Q: Which surface of the target does this 64-residue minibinder cover? The target is a DUF2321 domain-containing protein from Phascolarctobacterium faecium, possibly a single domain of it.

Target sequence: MGYYKTAKICLNGHLISSNIENHSADYPFCTSCGSKTITICQNCQAPIHGYYHVEGVISFGETTVPAFCHNCGEPYPWTKTFLETAEDMVDMFDELTPEQKLQLKETFPDLIVETPKSKLAALQASKLINGFQSAGKDIFISMLKEKVIDSLFLLMHLN

Starting binder: DREILRKAHERMQKYLKKRGIKFRTVEGKNGDMYIVLDPDQLNKVDMDDLYDIYEDIYEELKRQ

Predicted structure:
Amino acid sequence: MGYYKTAKICLNGHLISSNIENHSADYPFCTSCGSKTITICQNCQAPIHGYYHVEGVISFGETTVPAFCHNCGEPYPWTKTFLETAEDMVDMFDELTPEQKLQLKETFPDLIVETPKSKLAALQASKLINGFQSAGKDIFISMLKEKVIDSLFLLMHLN
Amino acid sequence: DREILRKAHERMQKYLKKRGIKFRTVEGKNGDMYIVLDPDQLNKVDMDDLYDIYEDIYEELKRQ
Repeated sequence: MGYYKTAKICLNGHLISSNIENHSADYPFCTSCGSKTITICQNCQAPIHGYYHVEGVISFGETTVPAFCHNCGEPYPWTKTFLETAEDMVDMFDELTPEQKLQLKETFPDLIVETPKSKLAALQASKLINGFQSAGKDIFISMLKEKVIDSLFLLMHLN
Repeated sequence: DREILRKAHERMQKYLKKRGIKFRTVEGKNGDMYIVLDPDQLNKVDMDDLYDIYEDIYEELKRQ
């Protein structure tokens, strides 16, 4: 007998509230980065999941910011921005062929959330990234570390 | 983060005991921690208020 409350999250993925139903706090813009805040999926209008409410139970854990909409599957804006930024960085690596760039870009969705393809995606990304050197590669690796699942990032052994 | 969560769990228990609210603690499979109020205590509390108190405690502990 539980249900999700509604989250308010800015376009850059900063959690403003995990429960707008109880808070009348009106933060149309993020206090951290100034970006617009949202409470619904921009594609299908489903409310963004906040904390999971069960009457009489307090769960002691962190509320995570979801990457993809539970109703329509579209990436939330902060996920879309990360994927687009990662793809743009891949395009700057002239050491990769167009085919290699595409192969690397296709791994990212399975690195930021766990899917049955995640370990294969990590191995494929590892081979491509470790197979070249370029200016800006260290920054790119640092960016991946922030969003890629920790266990998959470790599996990749990037250097 | 587990230490912060454990401390928040303990402080919430103290808060509830001070208020005379009966509860029990439950540990989940992966070390998840819960407080479960007895059903007859639900008239004495607003669960949204308790969640707000927890968030305040967690944020205070995170800054230390």

A: It covers an exposed strand, target V57 to F60, and the loops nearby. The binder's second strand pairs with that strand, its first helix lies against target F60, and its third helix reaches a polar patch around target S18, N22 and H23. None of these binders has been made or assayed, so every structure and outcome is computed.

Q: Each variant alters the incumbent, the best binder so far. Does M47->L gain or lose affinity?

A: It is predicted to lose affinity. M47, on the third helix, rests against target H53, G56 and V57. With leucine the complex cannot be placed reliably, so the new contacts are unknown. Methionine's slender, flexible chain may fit where a branched one cannot.

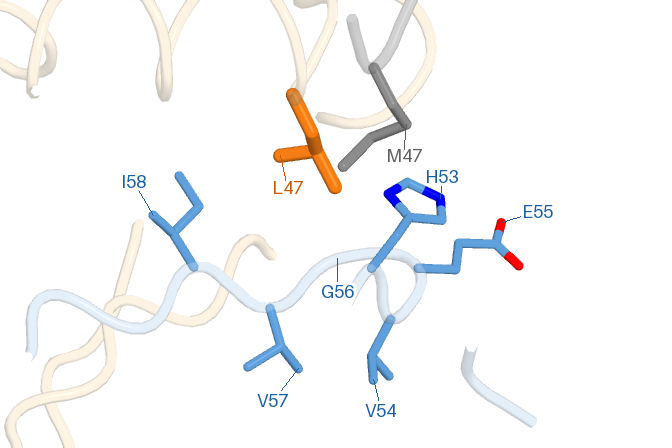
M47->L near target H53, G56 and V57, with the old side chain gray, the new one orange and target residues blue. In every panel, a dashed line is a polar contact in that particular model; the text goes by what most predictions agree on, which may be fewer bonds.

Q: Can I order Y34->L, V36->P, L42->D and M47->I together without losing binding?

A: No, predicted binding drops sharply, and no dependable arrangement emerges. In the incumbent, Y34 and V36 on the pairing strand both touch target V57, L42 grazes target E55 and G56, and M47 lies alongside. Proline can disrupt a strand, and aspartate could repel target E55, but no single replacement can be blamed.

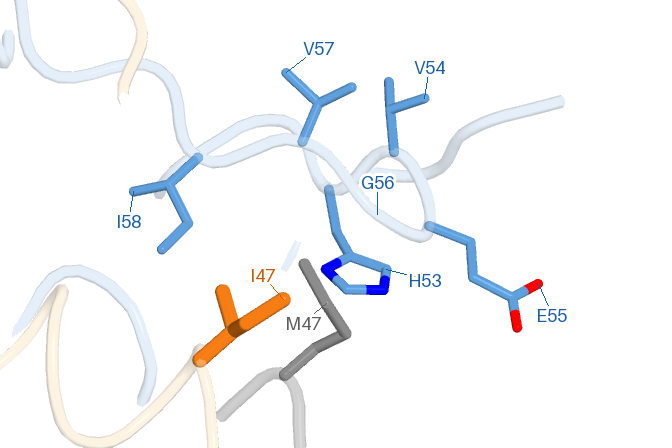
M47->I beside target H53 through I58.

Q: How does D52->E compare with the incumbent?

A: It probably matches it. D52, on the third helix, hydrogen-bonds to target H23. Glutamate keeps the charge and reaches target N22 as well, but the added bond brings no evident benefit, perhaps because it is exposed to water.

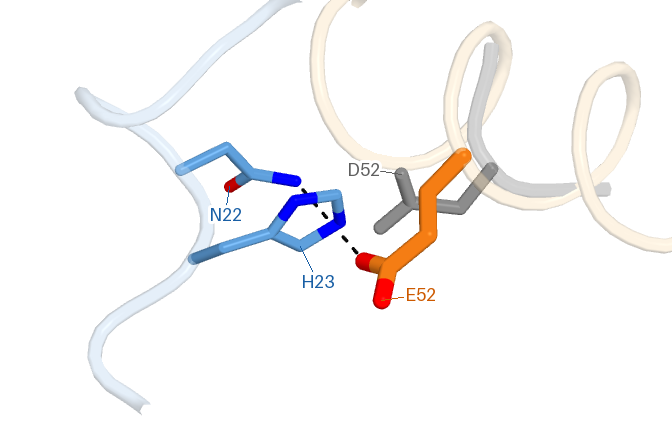
D52->E with target N22 and H23.

Q: Is Y51->W predicted to be an improvement?

A: Yes, an improvement, and it becomes the incumbent. The binder's Y51, on the third helix, leans on the target's own Y51. Tryptophan preserves that contact and adds a hydrogen bond to target S18. Its broader ring, carrying an NH donor, plausibly suits this partly aromatic, partly polar spot.

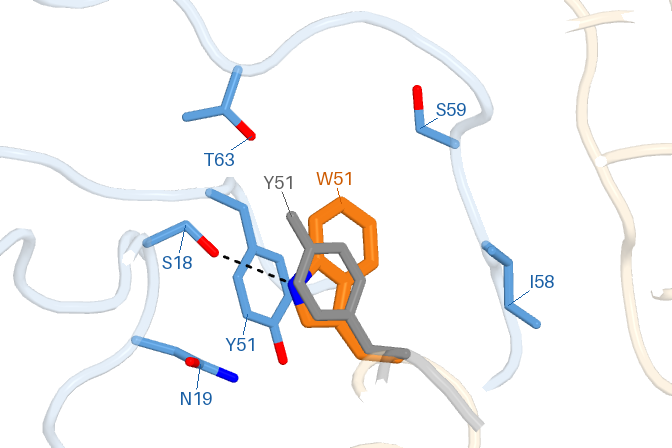
Y51->W among target S18, N19, Y51 and I58.

Q: Is the variant with M33->K, I35->V, L42->F and D48->N worse than the incumbent?

A: No, it is computed to be equivalent, and the incumbent stays. Strand positions 33 and 35 retain their backbone bonds to target F60 and I58. F42 settles against target E55 and G56, while N48 hydrogen-bonds to target N22 but gives up the salt bridge to target K5. Elsewhere some packing is gained, and W51's bond to target S18 is among the losses. These effects may cancel.

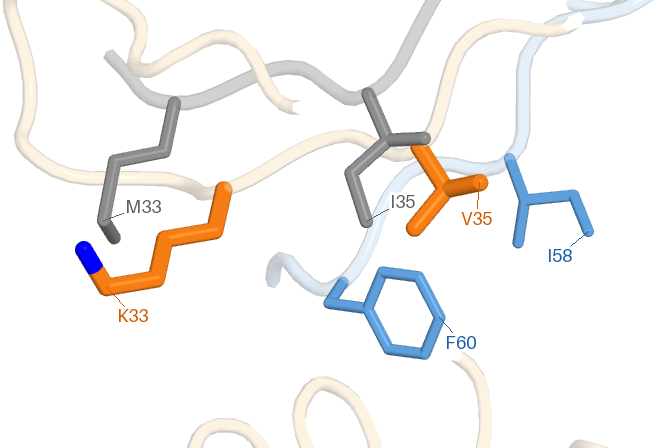
I35->V and M33->K beside target I58 and F60.

Q: Does Y34->W gain or lose affinity?

A: It loses a great deal of predicted affinity. Y34 lies on the pairing strand against target S59. Tryptophan leaves the binding geometry uncertain; its double ring may be too wide to let the strands meet.

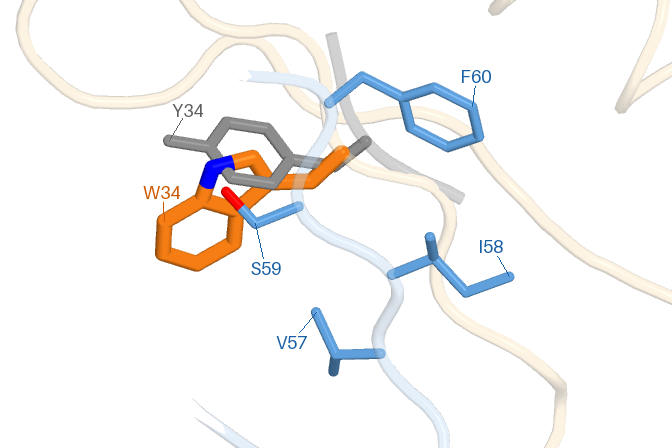
Y34->W beside target V57 through F60.

Q: Can I order M47->W without losing binding?

A: No, binding likely drops steeply. Methionine's fit against target H53, G56 and V57 gives way to no trustworthy model of the complex. Since leucine also does poorly here, the site seems to require a particular shape as well as a greasy side chain.

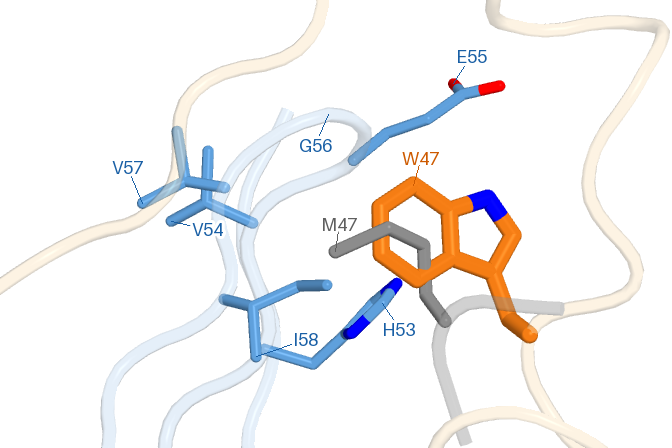
M47->W next to target H53, G56 and V57.

Q: Evaluate D48->E against the incumbent.

A: It probably underperforms. D48, on the third helix, forms a salt bridge with target K5 and touches target N22. Glutamate does both and adds a hydrogen bond to N22, but binder Y54 loses its bond to the backbone of target G61. The longer chain may nudge the helix out of position.

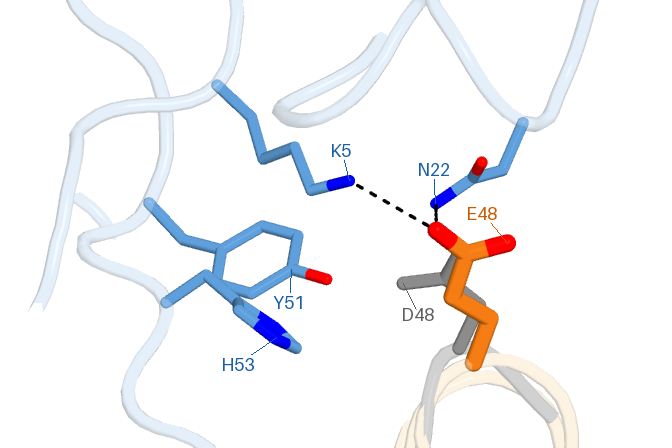
D48->E with target K5, N22, Y51 and H53.

Q: Does Y34->F improve on the incumbent?

A: No, the two are predicted to be roughly equal, so tyrosine stays. Phenylalanine sits against target S59 just as tyrosine does, suggesting that the single ring does the work and the hydroxyl is dispensable.

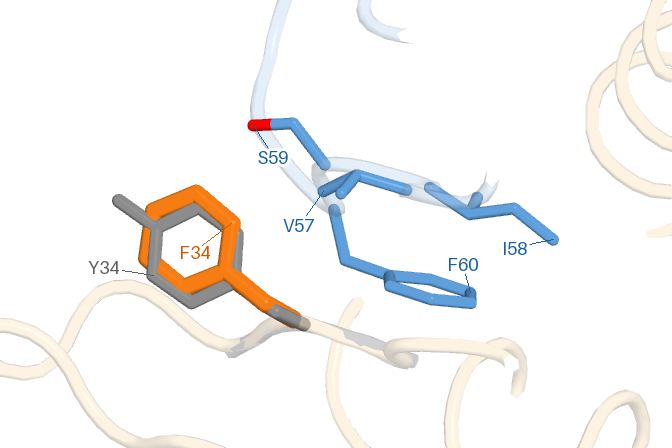
Y34->F alongside target V57 and S59.

Q: Is A8->Q worse at binding?

A: Yes, far worse in the prediction, with no reliable placement on the target. A8, on the first helix, only brushes target F60. Its smallness may be what matters, leaving room for the ring where a longer, polar glutamine would intrude.

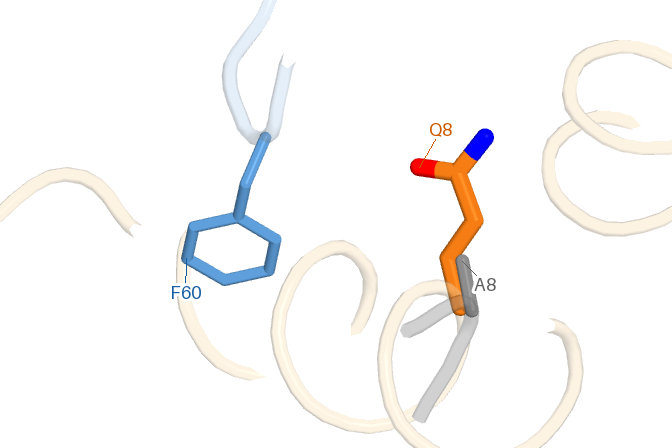
A8->Q next to target F60.

Q: Tell me whether E55->R gains or loses affinity.

A: It is expected to lose heavily. The binder's E55, on the third helix, hydrogen-bonds to target S18. Arginine reverses the charge and adds length, and either could upset this patch, but the modelled complex is too uncertain to say which.

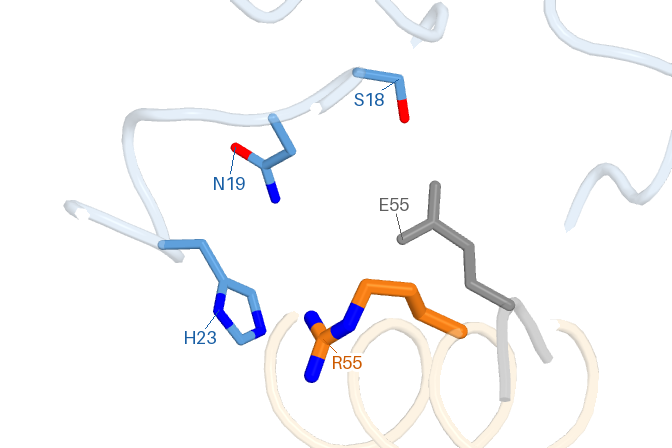
E55->R near target S18, N19 and H23.

Q: Can I order M33->S and keep binding?

A: No, predicted binding falls a long way, and the docking becomes doubtful. M33 bonds to target F60 through its backbone, which serine could also do, so that contact doesn't explain the result. A long side chain may help support this end of the strand.

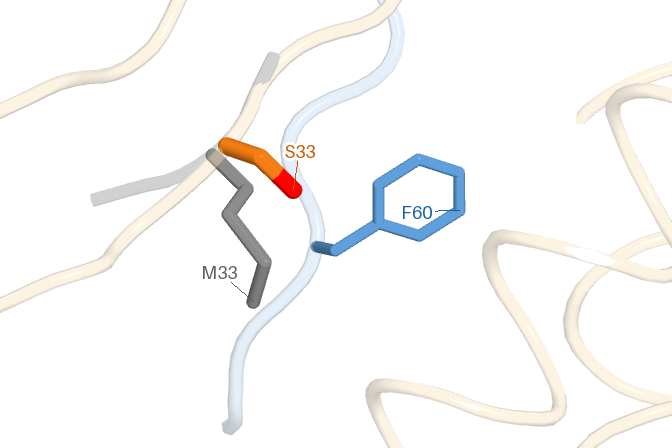
M33->S beside target F60.

Q: How does D52->N measure up?

A: It probably outperforms the incumbent, and takes its place. Aspartate touches and hydrogen-bonds to target H23; neutral asparagine bonds to target N22 instead. W51 trades its bond to target S18 for packing on target N19 and N22, and A8 closes on target F60, though D48's salt bridge and M47's contact with target V57 lapse. Glutamate also reaches N22 without benefit, so shedding the charge may be what helps.

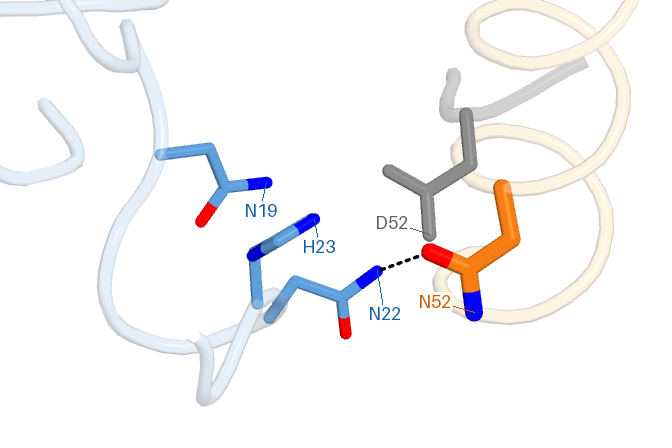
D52->N with target N19, N22 and H23.

Q: Is L50->I an improvement?

A: No, it is predicted to be a large step backward. L50, on the third helix, presses against target I58, while the isoleucine variant finds no convincing fit. Isoleucine branches closer to the backbone, which could spoil both the packing and the helix.

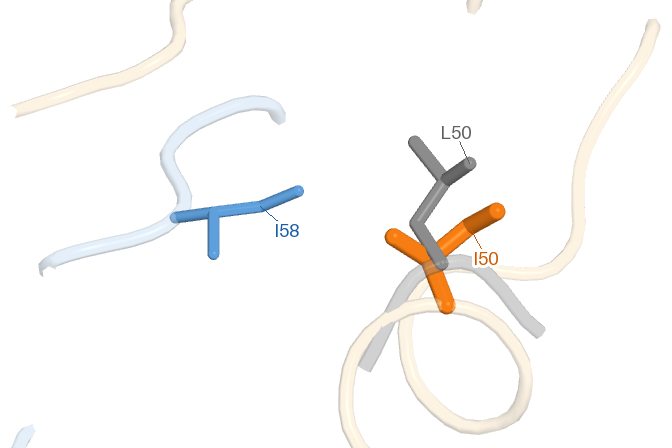
L50->I next to target I58.

Q: Is L5->Y worse than the incumbent?

A: No, it is computed to be better, and is carried forward. L5, on the first helix, covers target F60 and G61. Tyrosine extends that coverage to target E62, although binder D1 loses a backbone hydrogen bond to E62. A flat ring with a polar tip plausibly suits this passage from greasy strand to charged loop.

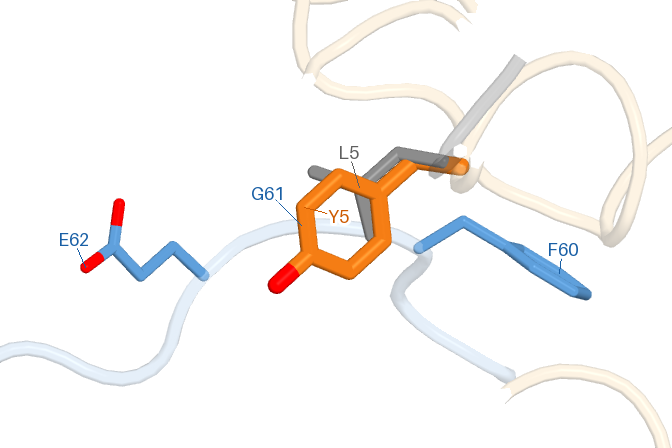
L5->Y against target F60, G61 and E62.

Q: Does M33->L gain or lose affinity?

A: Neither; predicted affinity is essentially unchanged, and methionine stays. The backbone bond to target F60 persists. Leucine apparently supplies enough bulk where serine does not.

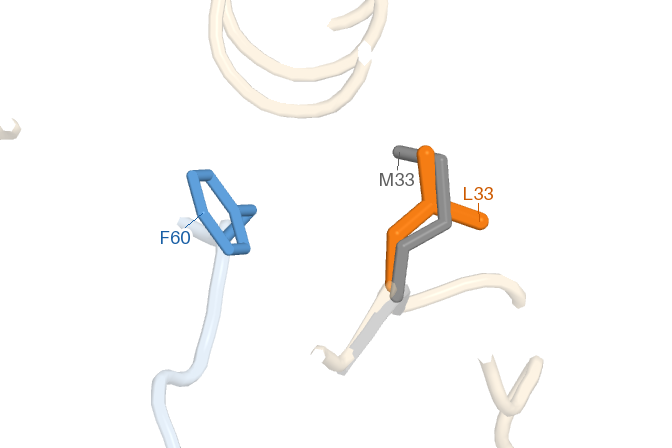
M33->L beside target F60.

Q: Can I order H9->F, K17->R, M33->L and E55->M together without losing binding?

A: Yes, binding should improve by the prediction, and all four enter the incumbent. On the first helix, F9 meets target F60 as histidine does, but with a more hydrophobic ring. L33 keeps the backbone bond. Position 17 has no lasting target contact either way, and M55 has none where glutamate now just skims target H23. F9 is a tempting explanation, but only M33->L has been isolated, with no effect. Evidently position 55 need not be acidic.

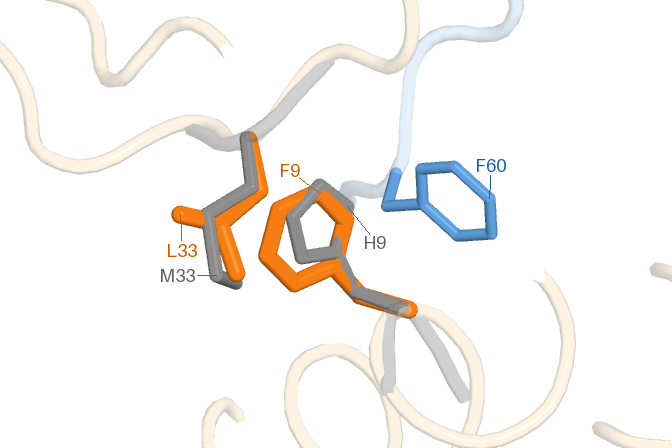
M33->L and H9->F around target F60.

Q: Evaluate M12->V, L33->E, V36->F and W51->I together.

A: The variant probably underperforms by a wide margin. V12, on the first helix, still touches target F60 but no longer target I58. I51 keeps target Y51 and gains I58, yet abandons target N19, N22 and H23. E33 and F36 retain their predecessors' contacts, while neighboring Y34 and L37 lose packing on target V57 and G56. Shrinking two interface side chains may be costly, though the blame cannot be divided.

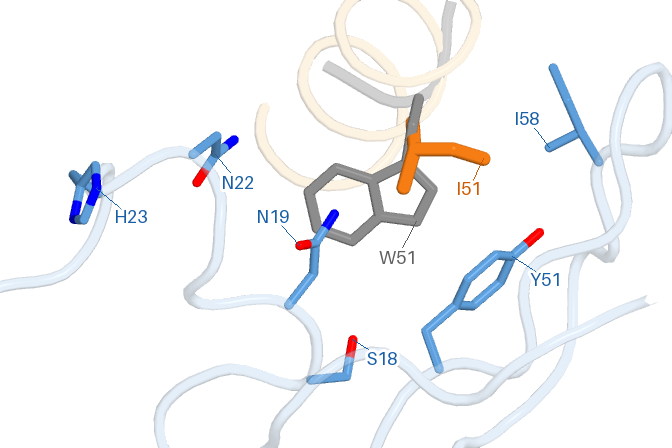
W51->I among target N19, N22, H23, Y51 and I58.

Q: Which design is best overall?

A: The incumbent carrying L5->Y, H9->F, K17->R, M33->L, Y51->W, D52->N and E55->M. It is predicted to bind far better than the starting binder, and its interface is modelled with confidence.

Final binder: DREIYRKAFERMQKYLRKRGIKFRTVEGKNGDLYIVLDPDQLNKVDMDDLWNIYMDIYEELKRQ

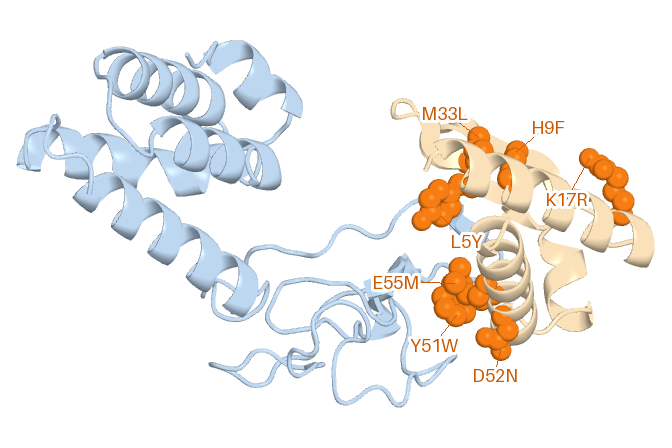
The whole final complex, with the target pale blue, the binder pale orange and side chains that differ from the start as orange spheres.

Q: What does this target want from a binder?

A: The predictions favor a paired strand flanked by closely fitted hydrophobic side chains. Binder positions 33, 35 and 37 make backbone bonds to target F60, I58 and G56. Position 33 accepts methionine or leucine, and position 34 a single aromatic ring. Binder Y5, F9, M12, I35 and Y54 surround target F60, with a small alanine at 8, while M12, L50 and Y54 cover target I58. Position 47 does best with methionine, over target G56 and V57.

At the polar patch, they favor a broad tryptophan at 51, a neutral asparagine at 52 and a short aspartate at 48, whose salt bridge to target K5 is present in the final model.

They weigh against extra bulk at 8, 34 and 47, serine at 33, glutamate at 48 and arginine at 55. Even leucine at 47 or isoleucine at 50 lowers predicted binding, so a chemically similar replacement is no guarantee of a similar fit.